# Editing an antibody Fv against a bacterial nitrite reductase small subunit

The target was the small subunit of a bacterial nitrite reductase (NAD(P)H).

Target sequence: MTTKILIGSLDQIPKGEARNFMVRDREIAVYHTHAGEVYATQPGCPHKMGPLADGLIGGATILCPLHDRLFDLRTGQNLSGDCTDIQIYPVSLTEDGRIAMELEPAT

Starting Fv, each chain numbered sequentially: VH: EVQLQQSGAELVRPGALVKLSCKASGFTITDYFMHWVKQRPEQGLEWIGWILSKYDVIIYDPRFRGKASITADTSSNTAYLQLSSLTSEDAAVYYCATKKIGSPIPLEYWGQGTTLTVSA VL: DIQMTQSPSSLFASLGGKVTITCKASQDIDKYLAWFQHKPGKGPRLLIHYSDKLLPGIPSRFSGSGSGRDYSFSISNLEPEDIATYYCLQRDDGYTFGGGTKLEIK

Predicted starting complex, target first:
Amino acid sequence: MTTKILIGSLDQIPKGEARNFMVRDREIAVYHTHAGEVYATQPGCPHKMGPLADGLIGGATILCPLHDRLFDLRTGQNLSGDCTDIQIYPVSLTEDGRIAMELEPAT
Amino acid sequence: EVQLQQSGAELVRPGALVKLSCKASGFTITDYFMHWVKQRPEQGLEWIGWILSKYDVIIYDPRFRGKASITADTSSNTAYLQLSSLTSEDAAVYYCATKKIGSPIPLEYWGQGTTLTVSA
Amino acid sequence: DIQMTQSPSSLFASLGGKVTITCKASQDIDKYLAWFQHKPGKGPRLLIHYSDKLLPGIPSRFSGSGSGRDYSFSISNLEPEDIATYYCLQRDDGYTFGGGTKLEIK
Repeated sequence: MTTKILIGSLDQIPKGEARNFMVRDREIAVYHTHAGEVYATQPGCPHKMGPLADGLIGGATILCPLHDRLFDLRTGQNLSGDCTDIQIYPVSLTEDGRIAMELEPAT
Repeated sequence: EVQLQQSGAELVRPGALVKLSCKASGFTITDYFMHWVKQRPEQGLEWIGWILSKYDVIIYDPRFRGKASITADTSSNTAYLQLSSLTSEDAAVYYCATKKIGSPIPLEYWGQGTTLTVSA
Repeated sequence: DIQMTQSPSSLFASLGGKVTITCKASQDIDKYLAWFQHKPGKGPRLLIHYSDKLLPGIPSRFSGSGSGRDYSFSISNLEPEDIATYYCLQRDDGYTFGGGTKLEIK
């Protein structure tokens, strides 16, 4: 059974920007694309832990600011072929503009 | 078979604008990074930038911002390099090259190059 | 901005001999280093990527090695078709070519 929790409001994240949120002691990067979509990933680039939330957001992509590793925000795939994929976390918007994240049940 | 066919040699005046093309066959450019590289005899090879048209991402080397504009037309399977405000420093051979999405192999396929001459 | 220092700038060698070309990066590039062969009138040809991995169809007399900041490229059993200019390329942070090495065979 998948649990959804509210992690914040979309208006905390301007379009084209990203922010880190703490969810159950885990840091999550949350992205608000220019098209108004919301995505969430691990906060660090697999290459050398570059802060992904500080990178350049493209059309559903994130470019790491340190070494230009490029990732698909929908799948986590490393598009540039130069490190491992990133963990993504399913998120959705509520009717009132809040961000809901799916989590595994706590044990 | 993968091929990149570049447009023919150009002779232009200083201050003009030119648009070079790179037509792909044997693959769809939306699955590839399309790169541009400048070569002058004394300067060697200089990377200009790439476009990834599947995701609408374009990246330039800072030295070419304001000089170069990279675009793609997916319907004609063609990438373009536009150079503005031409000077003698822009006279060079320009190459397009490809990198497949997700591949660790950089710049595997190259076009034949386009010679740009800028006459006073 | 990563700088690549390629040495030597030109080189003369004999048929059947061996040459070694080096590239030094201004910082650790973690083996994200490729080697290209470039002949006039053609686009460059990728020979080696990730420091030491030969592309399919490239003869085994071409080899690469190195890590960190220091990389080497060698051609053994030199043949006339090896006359070319050779470039390294770093791709760890952006894309930077070395200055090139012009190889001539006597």

All structures and outcomes here were computed, not measured.

## 1. Light D92G

Light D92G, in CDR-L3, lowered predicted affinity. Asp92 had formed a salt bridge with target Arg69 and a hydrogen bond to target His47. Glycine kept only the backbone hydrogen bond to Arg69, so the likely cost was losing the side-chain interactions with nothing to replace them.

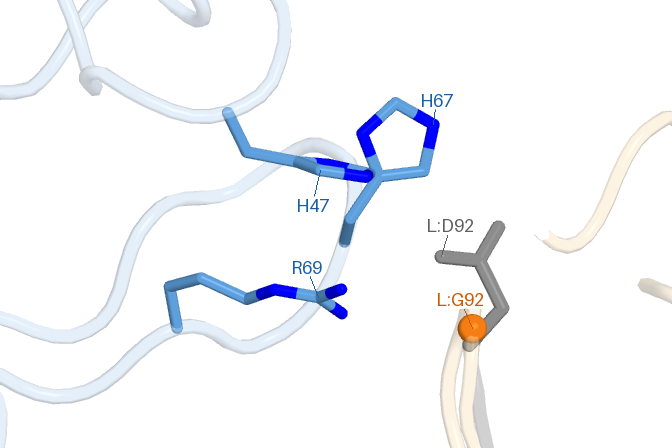
Light D92G near target His47, His67 and Arg69, with the old side chain gray, the new one orange and the target blue. In every panel, a dashed line is a polar contact in that particular model; the text goes by what most predictions agree on, which may be fewer bonds.

## 2. Heavy L52F+P104D, light D28S+D30A

Heavy L52F+P104D with light D28S+D30A was a poorer predicted binder. In CDR-H2, Phe52 pressed against target Leu70 and Leu79, which leucine had only grazed, but nearby heavy Tyr55 lost its hydrogen bonds to target Gly59 and Asp72 and turned to Arg74. The CDR-L1 edits removed faint contacts with target Lys48 and His47, while position 104 in CDR-H3 stayed peripheral. The larger ring may have displaced Tyr55, though no edit was isolated.

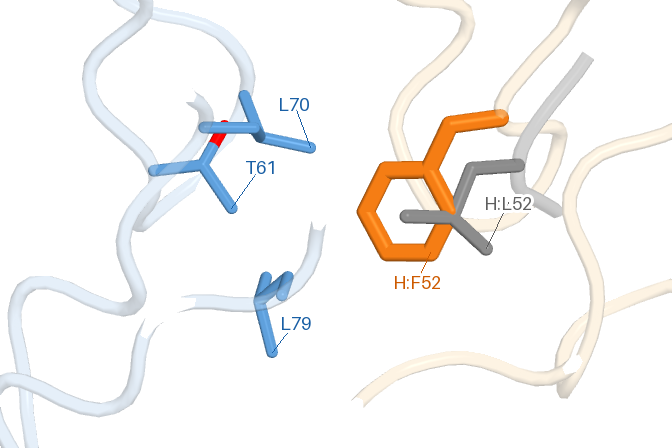
Heavy L52F with target Thr61, Leu70 and Leu79.

## 3. Heavy G102K, light Y32N

Heavy G102K with light Y32N underperformed badly in silico and could not be placed reliably on the target. In the parent, Gly102 of CDR-H3 made a backbone hydrogen bond with target Leu79, and Tyr32 of CDR-L1 lay against target Asp82 and bonded to its backbone. Either a long, charged side chain at 102 or the missing ring at 32 could have been responsible.

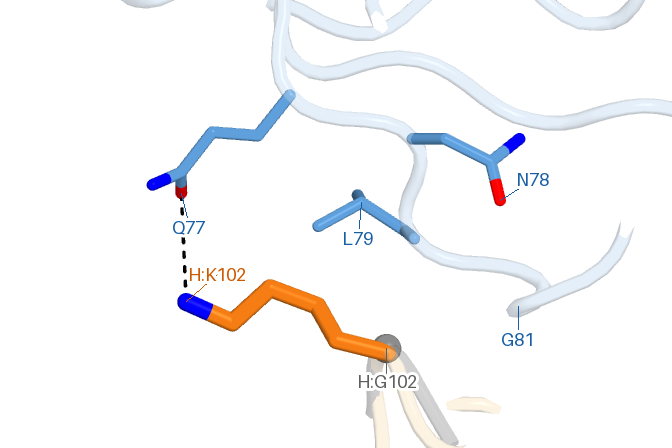
Heavy G102K with target Gln77, Asn78, Leu79 and Gly81.

## 4. Heavy L52Y+I101F

Heavy L52Y+I101F was predicted to weaken binding greatly, and no dependable binding mode emerged. Ile101 in CDR-H3 had rested on target Leu79, with heavy Leu52 at the edge of the same leucine. Adding aromatic rings at both positions may have crowded that spot, but this variant could not separate their effects.

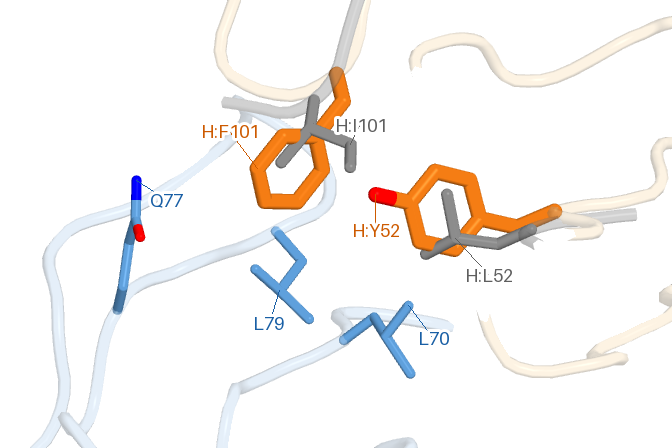
Heavy L52Y+I101F with target Leu70, Gln77 and Leu79.

## 5. Light D92T+D93Y

Light D92T+D93Y left predicted affinity about level, so the parent stayed. Thr92 gave up the bonds to target Arg69 and His47 and leaned on His67 instead. Tyr93 hydrogen-bonded to target His67 and removed a negative charge beside target Asp68, while light Asp30 picked up His47 and light Gly94 bonded to Asp68 through its backbone. These gains plausibly offset the lost salt bridge.

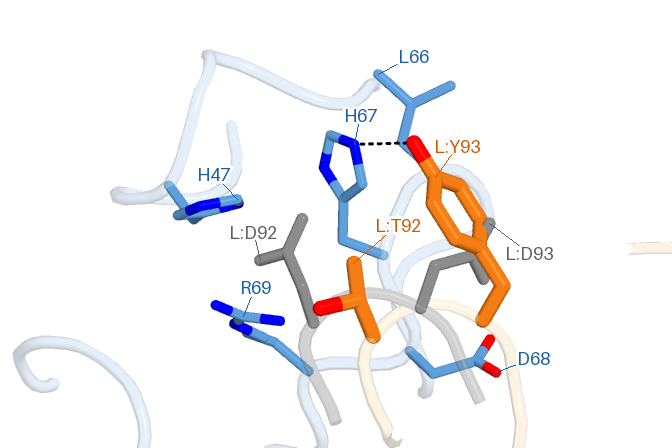
Light D92T+D93Y with target His47, His67, Asp68 and Arg69.

## 6. Heavy I101F

Heavy I101F alone made a far poorer predicted binder, again without a trustworthy placement. This edit was therefore enough to account for variant 4, whatever L52Y had contributed. The fit against target Leu79 apparently suited a compact, branched side chain better than a broad ring.

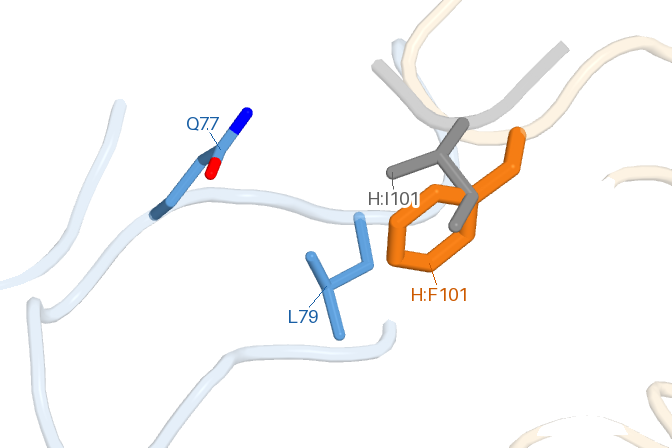
Heavy I101F with target Gln77 and Leu79.

## 7. Heavy K99Q

Heavy K99Q, in CDR-H3, outperformed the parent in silico and was carried forward. Glutamine kept lysine's hydrogen bond to the backbone of target Ser80. Light Arg91 traded its salt bridge with target Asp82 for a bond to the Gly81 backbone, and heavy Tyr55 lost some contact with target Gly59 and Asp72. The contacts did not clearly explain the gain. One possibility is that a neutral donor is cheaper to bury than a charged one.

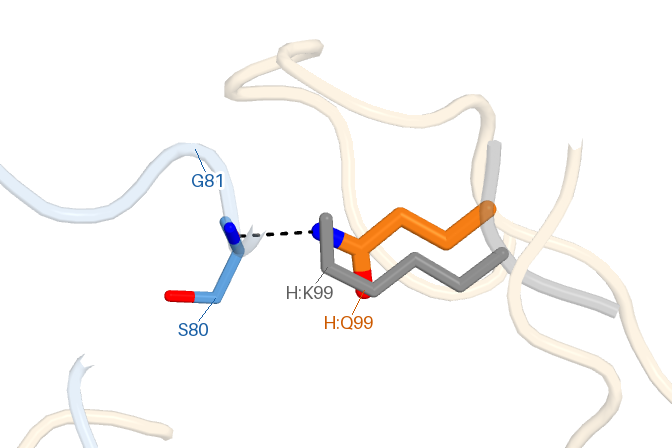
Heavy K99Q with target Ser80 and Gly81.

## 8. Heavy V57R+S103D

Heavy V57R+S103D made no clear difference in silico and was not kept. In CDR-H2, Val57 had only brushed target Thr61, whereas arginine hydrogen-bonded to Thr61 and the Leu56 backbone and reached Leu70. Position 103 in CDR-H3 stayed at the fringe of target Ser80 and Gly81. The cost of ordering and desolvating arginine may have cancelled its new contacts, or Asp103 may have masked a gain.

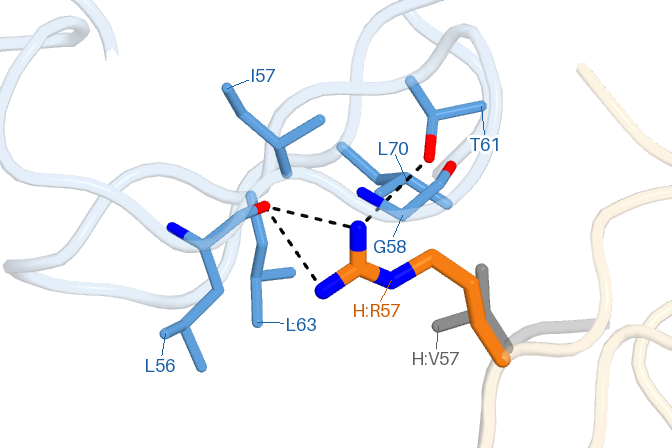
Heavy V57R with target Leu56, Gly58, Thr61 and Leu70.

## 9. Heavy K54E+Q99K, light K31G+Y95F

Predicted affinity fell with heavy K54E+Q99K and light K31G+Y95F. Heavy 54 (CDR-H2), light 31 (CDR-L1) and light 95 (CDR-L3) had no lasting hold on the target before or after. Lys99 still bonded to the target Ser80 backbone, and light Arg91 swung back from target Gly81 to Asp82. The drop was consistent with undoing variant 7, although the other edits could have contributed.

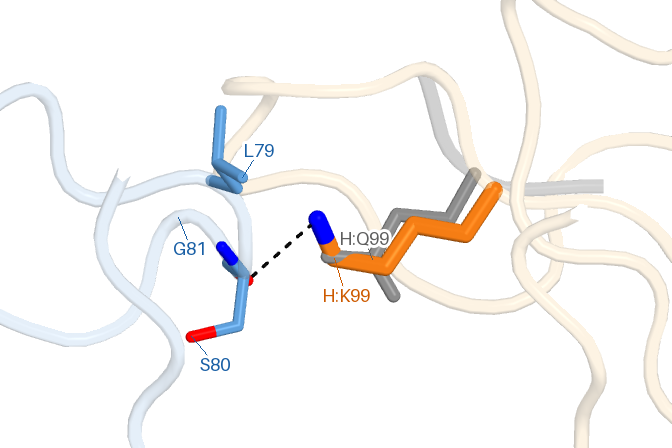
Heavy Q99K with target Leu79, Ser80 and Gly81.

## 10. Heavy Y55F

Heavy Y55F, in CDR-H2, performed about like the parent in silico, and tyrosine was retained. Phenylalanine lost the hydrogen bond to target Asp72 but still lay against target Thr61 and Leu79. The hydroxyl thus seemed to add little, perhaps because water served that aspartate about as well.

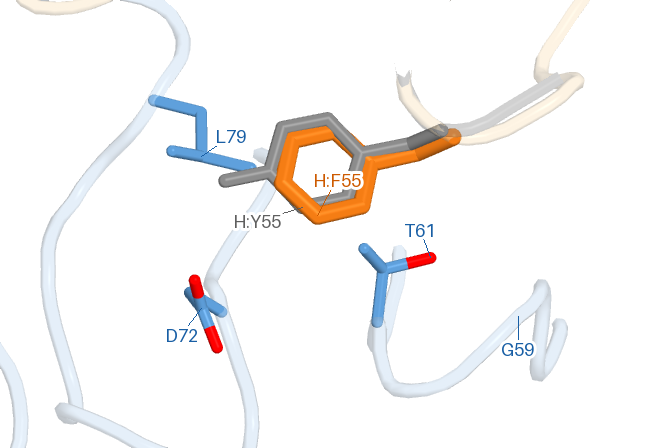
Heavy Y55F with target Gly59, Thr61, Asp72 and Leu79.

## 11. Heavy I59Y, light D93R

Heavy I59Y with light D93R was predicted to strengthen binding and became the new parent. Tyr59 in CDR-H2 kept isoleucine's contact with target Leu63 and extended to Asp68. Arg93 stayed against target His67 and added a hydrogen bond to the Leu66 backbone. Heavy Trp50, Tyr55 and Val57 gained packing with target Leu70, Asp72 and Gly58, respectively, although light Arg91 and Asp92 lost their bonds to target Gly81 and His47.

Broader packing and a more suitable charge near the acidic Asp68 probably helped, but the edits' shares were unresolved.

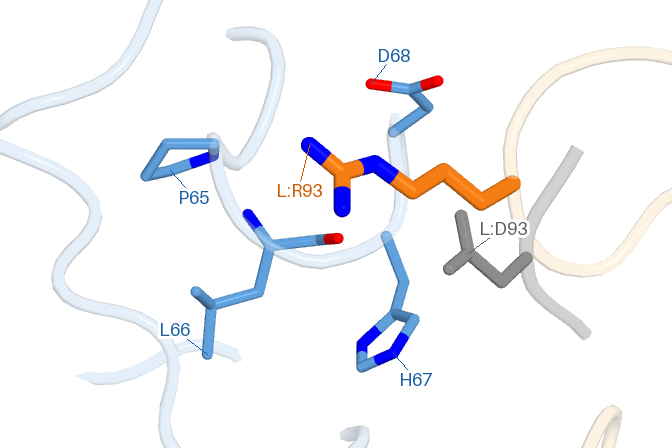
Light D93R with target Pro65, Leu66, His67 and Asp68.

## 12. Heavy G102A, light Y32F

Predicted affinity held steady with heavy G102A and light Y32F, and the parent was unchanged. Ala102 preserved the backbone hydrogen bond with target Leu79. Phe32 still covered target Asp82, though without bonding to its backbone. Compared with variant 3, this suggested that a small residue at 102 and a ring at 32 were sufficient.

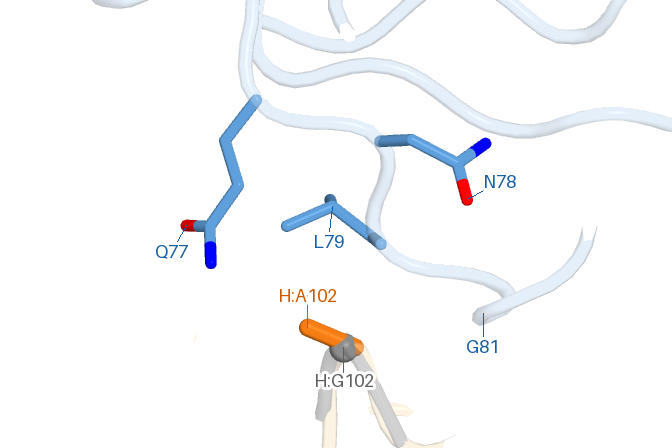
Heavy G102A with target Gln77, Asn78, Leu79 and Gly81.

## 13. Heavy Y59N+G102W, light R93Y+G94D

Heavy Y59N+G102W with light R93Y+G94D was a much poorer predicted binder. Asn59 hydrogen-bonded to target Asp68 but left Leu63, and Tyr93 lost the bond to the target Leu66 backbone. Asp94 in CDR-L3 replaced glycine's backbone bond to target Asp68 with a like charge beside it. Trp102 kept its backbone bond and spread over target Gln77 and Leu79, while heavy Ile101 lost Leu79 and heavy Trp50 and Val57 also lost their packing. Repulsion and crowding were both plausible causes.

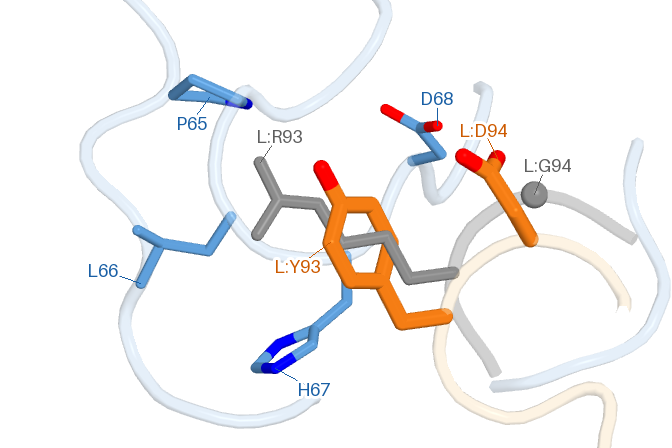
Light R93Y+G94D with target Pro65, Leu66, His67 and Asp68.

## 14. Heavy V57S, light R93L

Heavy V57S with light R93L underperformed in silico. Ser57 exchanged packing against target Gly58 for hydrogen bonds to Thr61 and the Gly59 backbone. Leu93 touched target His67 and Asp68, but offered neither a donor for the Leu66 backbone nor a positive charge. Losing arginine was a reasonable suspect, though the serine could also have mattered.

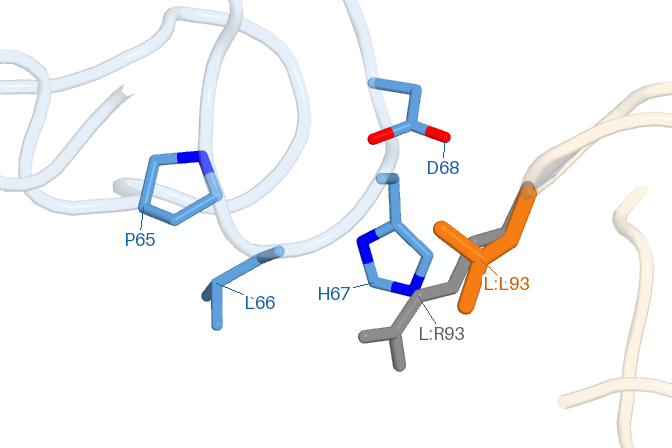
Light R93L with target Pro65, Leu66, His67 and Asp68.

## 15. Heavy D56P

Heavy D56P, in CDR-H2, was roughly neutral for predicted binding and was not adopted. Aspartate had made no consistent contact, and proline only skimmed target Gly58 and Gly59. The loop evidently accommodated proline's restricted backbone without a clear benefit.

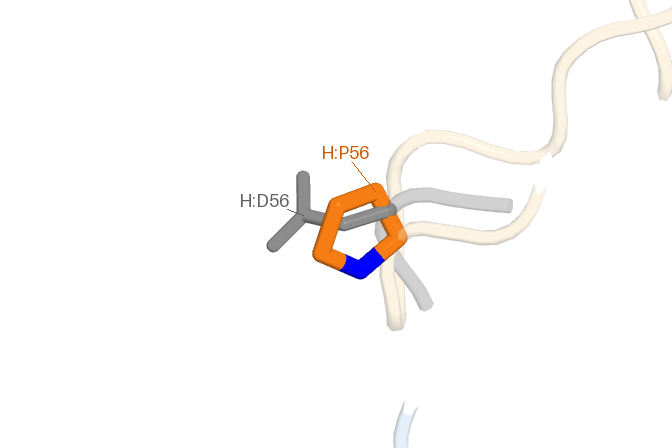
Heavy D56P, with no target residue near enough to be drawn.

## 16. Heavy F33L+V57A, light D30R+D92E

Predicted affinity fell sharply with heavy F33L+V57A and light D30R+D92E, and the binding mode became uncertain. In the parent, Phe33 of CDR-H1 covered target Leu70, Leu79 and Ser80, and Val57 met target Gly58. Light Asp92 paired with target Arg69, and light Asp30 lay near target His47. Smaller heavy-chain residues may have left gaps, while the longer glutamate or reversed charge may have upset the light-chain contacts. No single cause could be assigned.

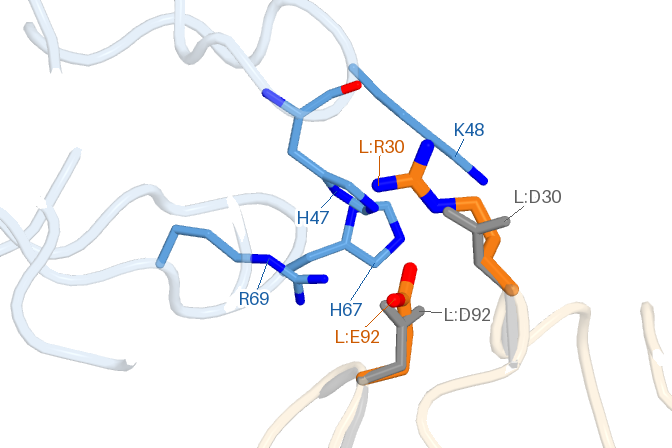
Light D30R+D92E, laid onto the parent's pose, with target His47, Lys48, His67 and Arg69.

## 17. Heavy D56P+G102A, light Y32F+Y95K

Heavy D56P+G102A with light Y32F+Y95K was a better predicted binder and replaced the parent. Pro56 now made a backbone hydrogen bond with target Gly59, and heavy Tyr55 settled against that glycine too. Ala102 and Phe32 behaved as in variant 12, and position 95 remained out of contact.

Apart from Y95K, these edits had been neutral in variants 12 and 15. The gain could have come from an indirect effect of Lys95 or from the combination, perhaps through better seating of CDR-H2.

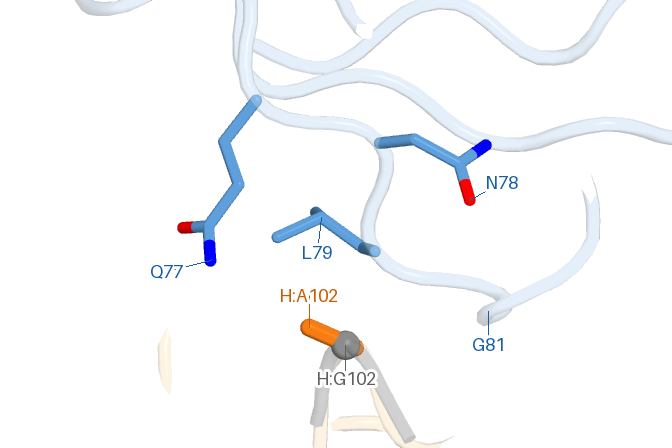
Heavy G102A with target Gln77, Asn78, Leu79 and Gly81.

## 18. Heavy L52A+S103Y

Heavy L52A+S103Y was predicted to weaken binding. Ala52 lost leucine's light contact with target Leu70 and Leu79, and heavy Tyr55 came away from target Asp72. Tyr103 stayed as marginal to target Ser80 and Gly81 as serine had been. As in variant 2, a change at 52 coincided with a shift in Tyr55, hinting that leucine supported the loop, though it was never edited alone.

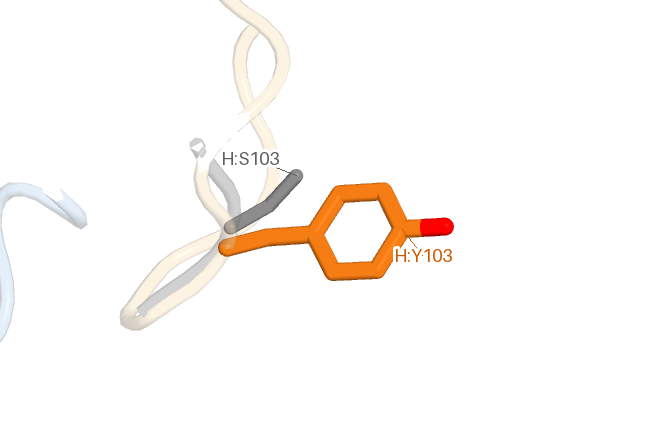
Heavy S103Y, with no target residue near enough to be drawn.

## The final design and the target's preferences

Variant 17 was the best overall, a far better predicted binder than the start, with a confidently modelled interface. It carried heavy D56P+I59Y+K99Q+G102A and light Y32F+D93R+Y95K.

Final sequences: VH: EVQLQQSGAELVRPGALVKLSCKASGFTITDYFMHWVKQRPEQGLEWIGWILSKYPVIYYDPRFRGKASITADTSSNTAYLQLSSLTSEDAAVYYCATQKIASPIPLEYWGQGTTLTVSA VL: DIQMTQSPSSLFASLGGKVTITCKASQDIDKFLAWFQHKPGKGPRLLIHYSDKLLPGIPSRFSGSGSGRDYSFSISNLEPEDIATYYCLQRDRGKTFGGGTKLEIK

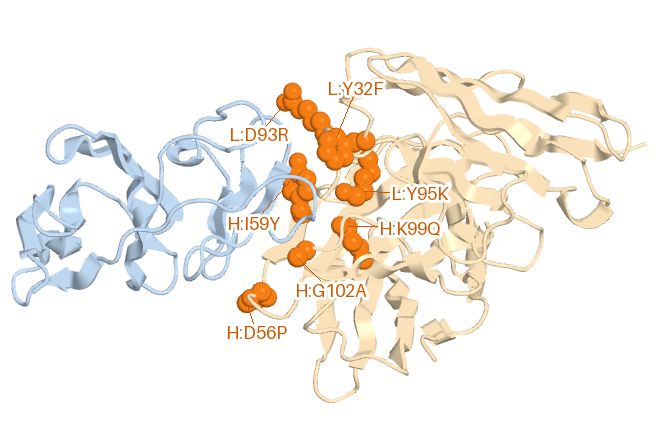
The final complex, with the target pale blue, the binder pale orange and side chains that differ from the start as orange spheres.

The predictions favored close-fitting hydrophobic cover for target Leu70 and Leu79, supplied by heavy Phe33, Trp50, Ile101 and a ring at heavy 55, with Leu52 alongside. Heavy Tyr59 extended this cover to target Leu63. Along the target's 79–82 loop, they favored a small residue at heavy 102 for backbone pairing, neutral glutamine at heavy 99 and light Arg91 bonding to Ser80, and a ring at light 32. The hydroxyls at heavy 55 and light 32 looked dispensable.

Around target residues 66–69, the preferred arrangement was light Asp92 facing Arg69, light Arg93 reaching the Leu66 backbone, and light Gly94 beside Asp68. Heavy Pro56 and Val57 met target Gly59 and Gly58 at the edge of the site.

The clearest things to avoid were phenylalanine at heavy 101 and glycine at light 92. On evidence from combined edits, the predictions also disfavored large residues at heavy 102, resizing heavy 52, shrinking heavy 33 and placing a negative charge beside target Asp68.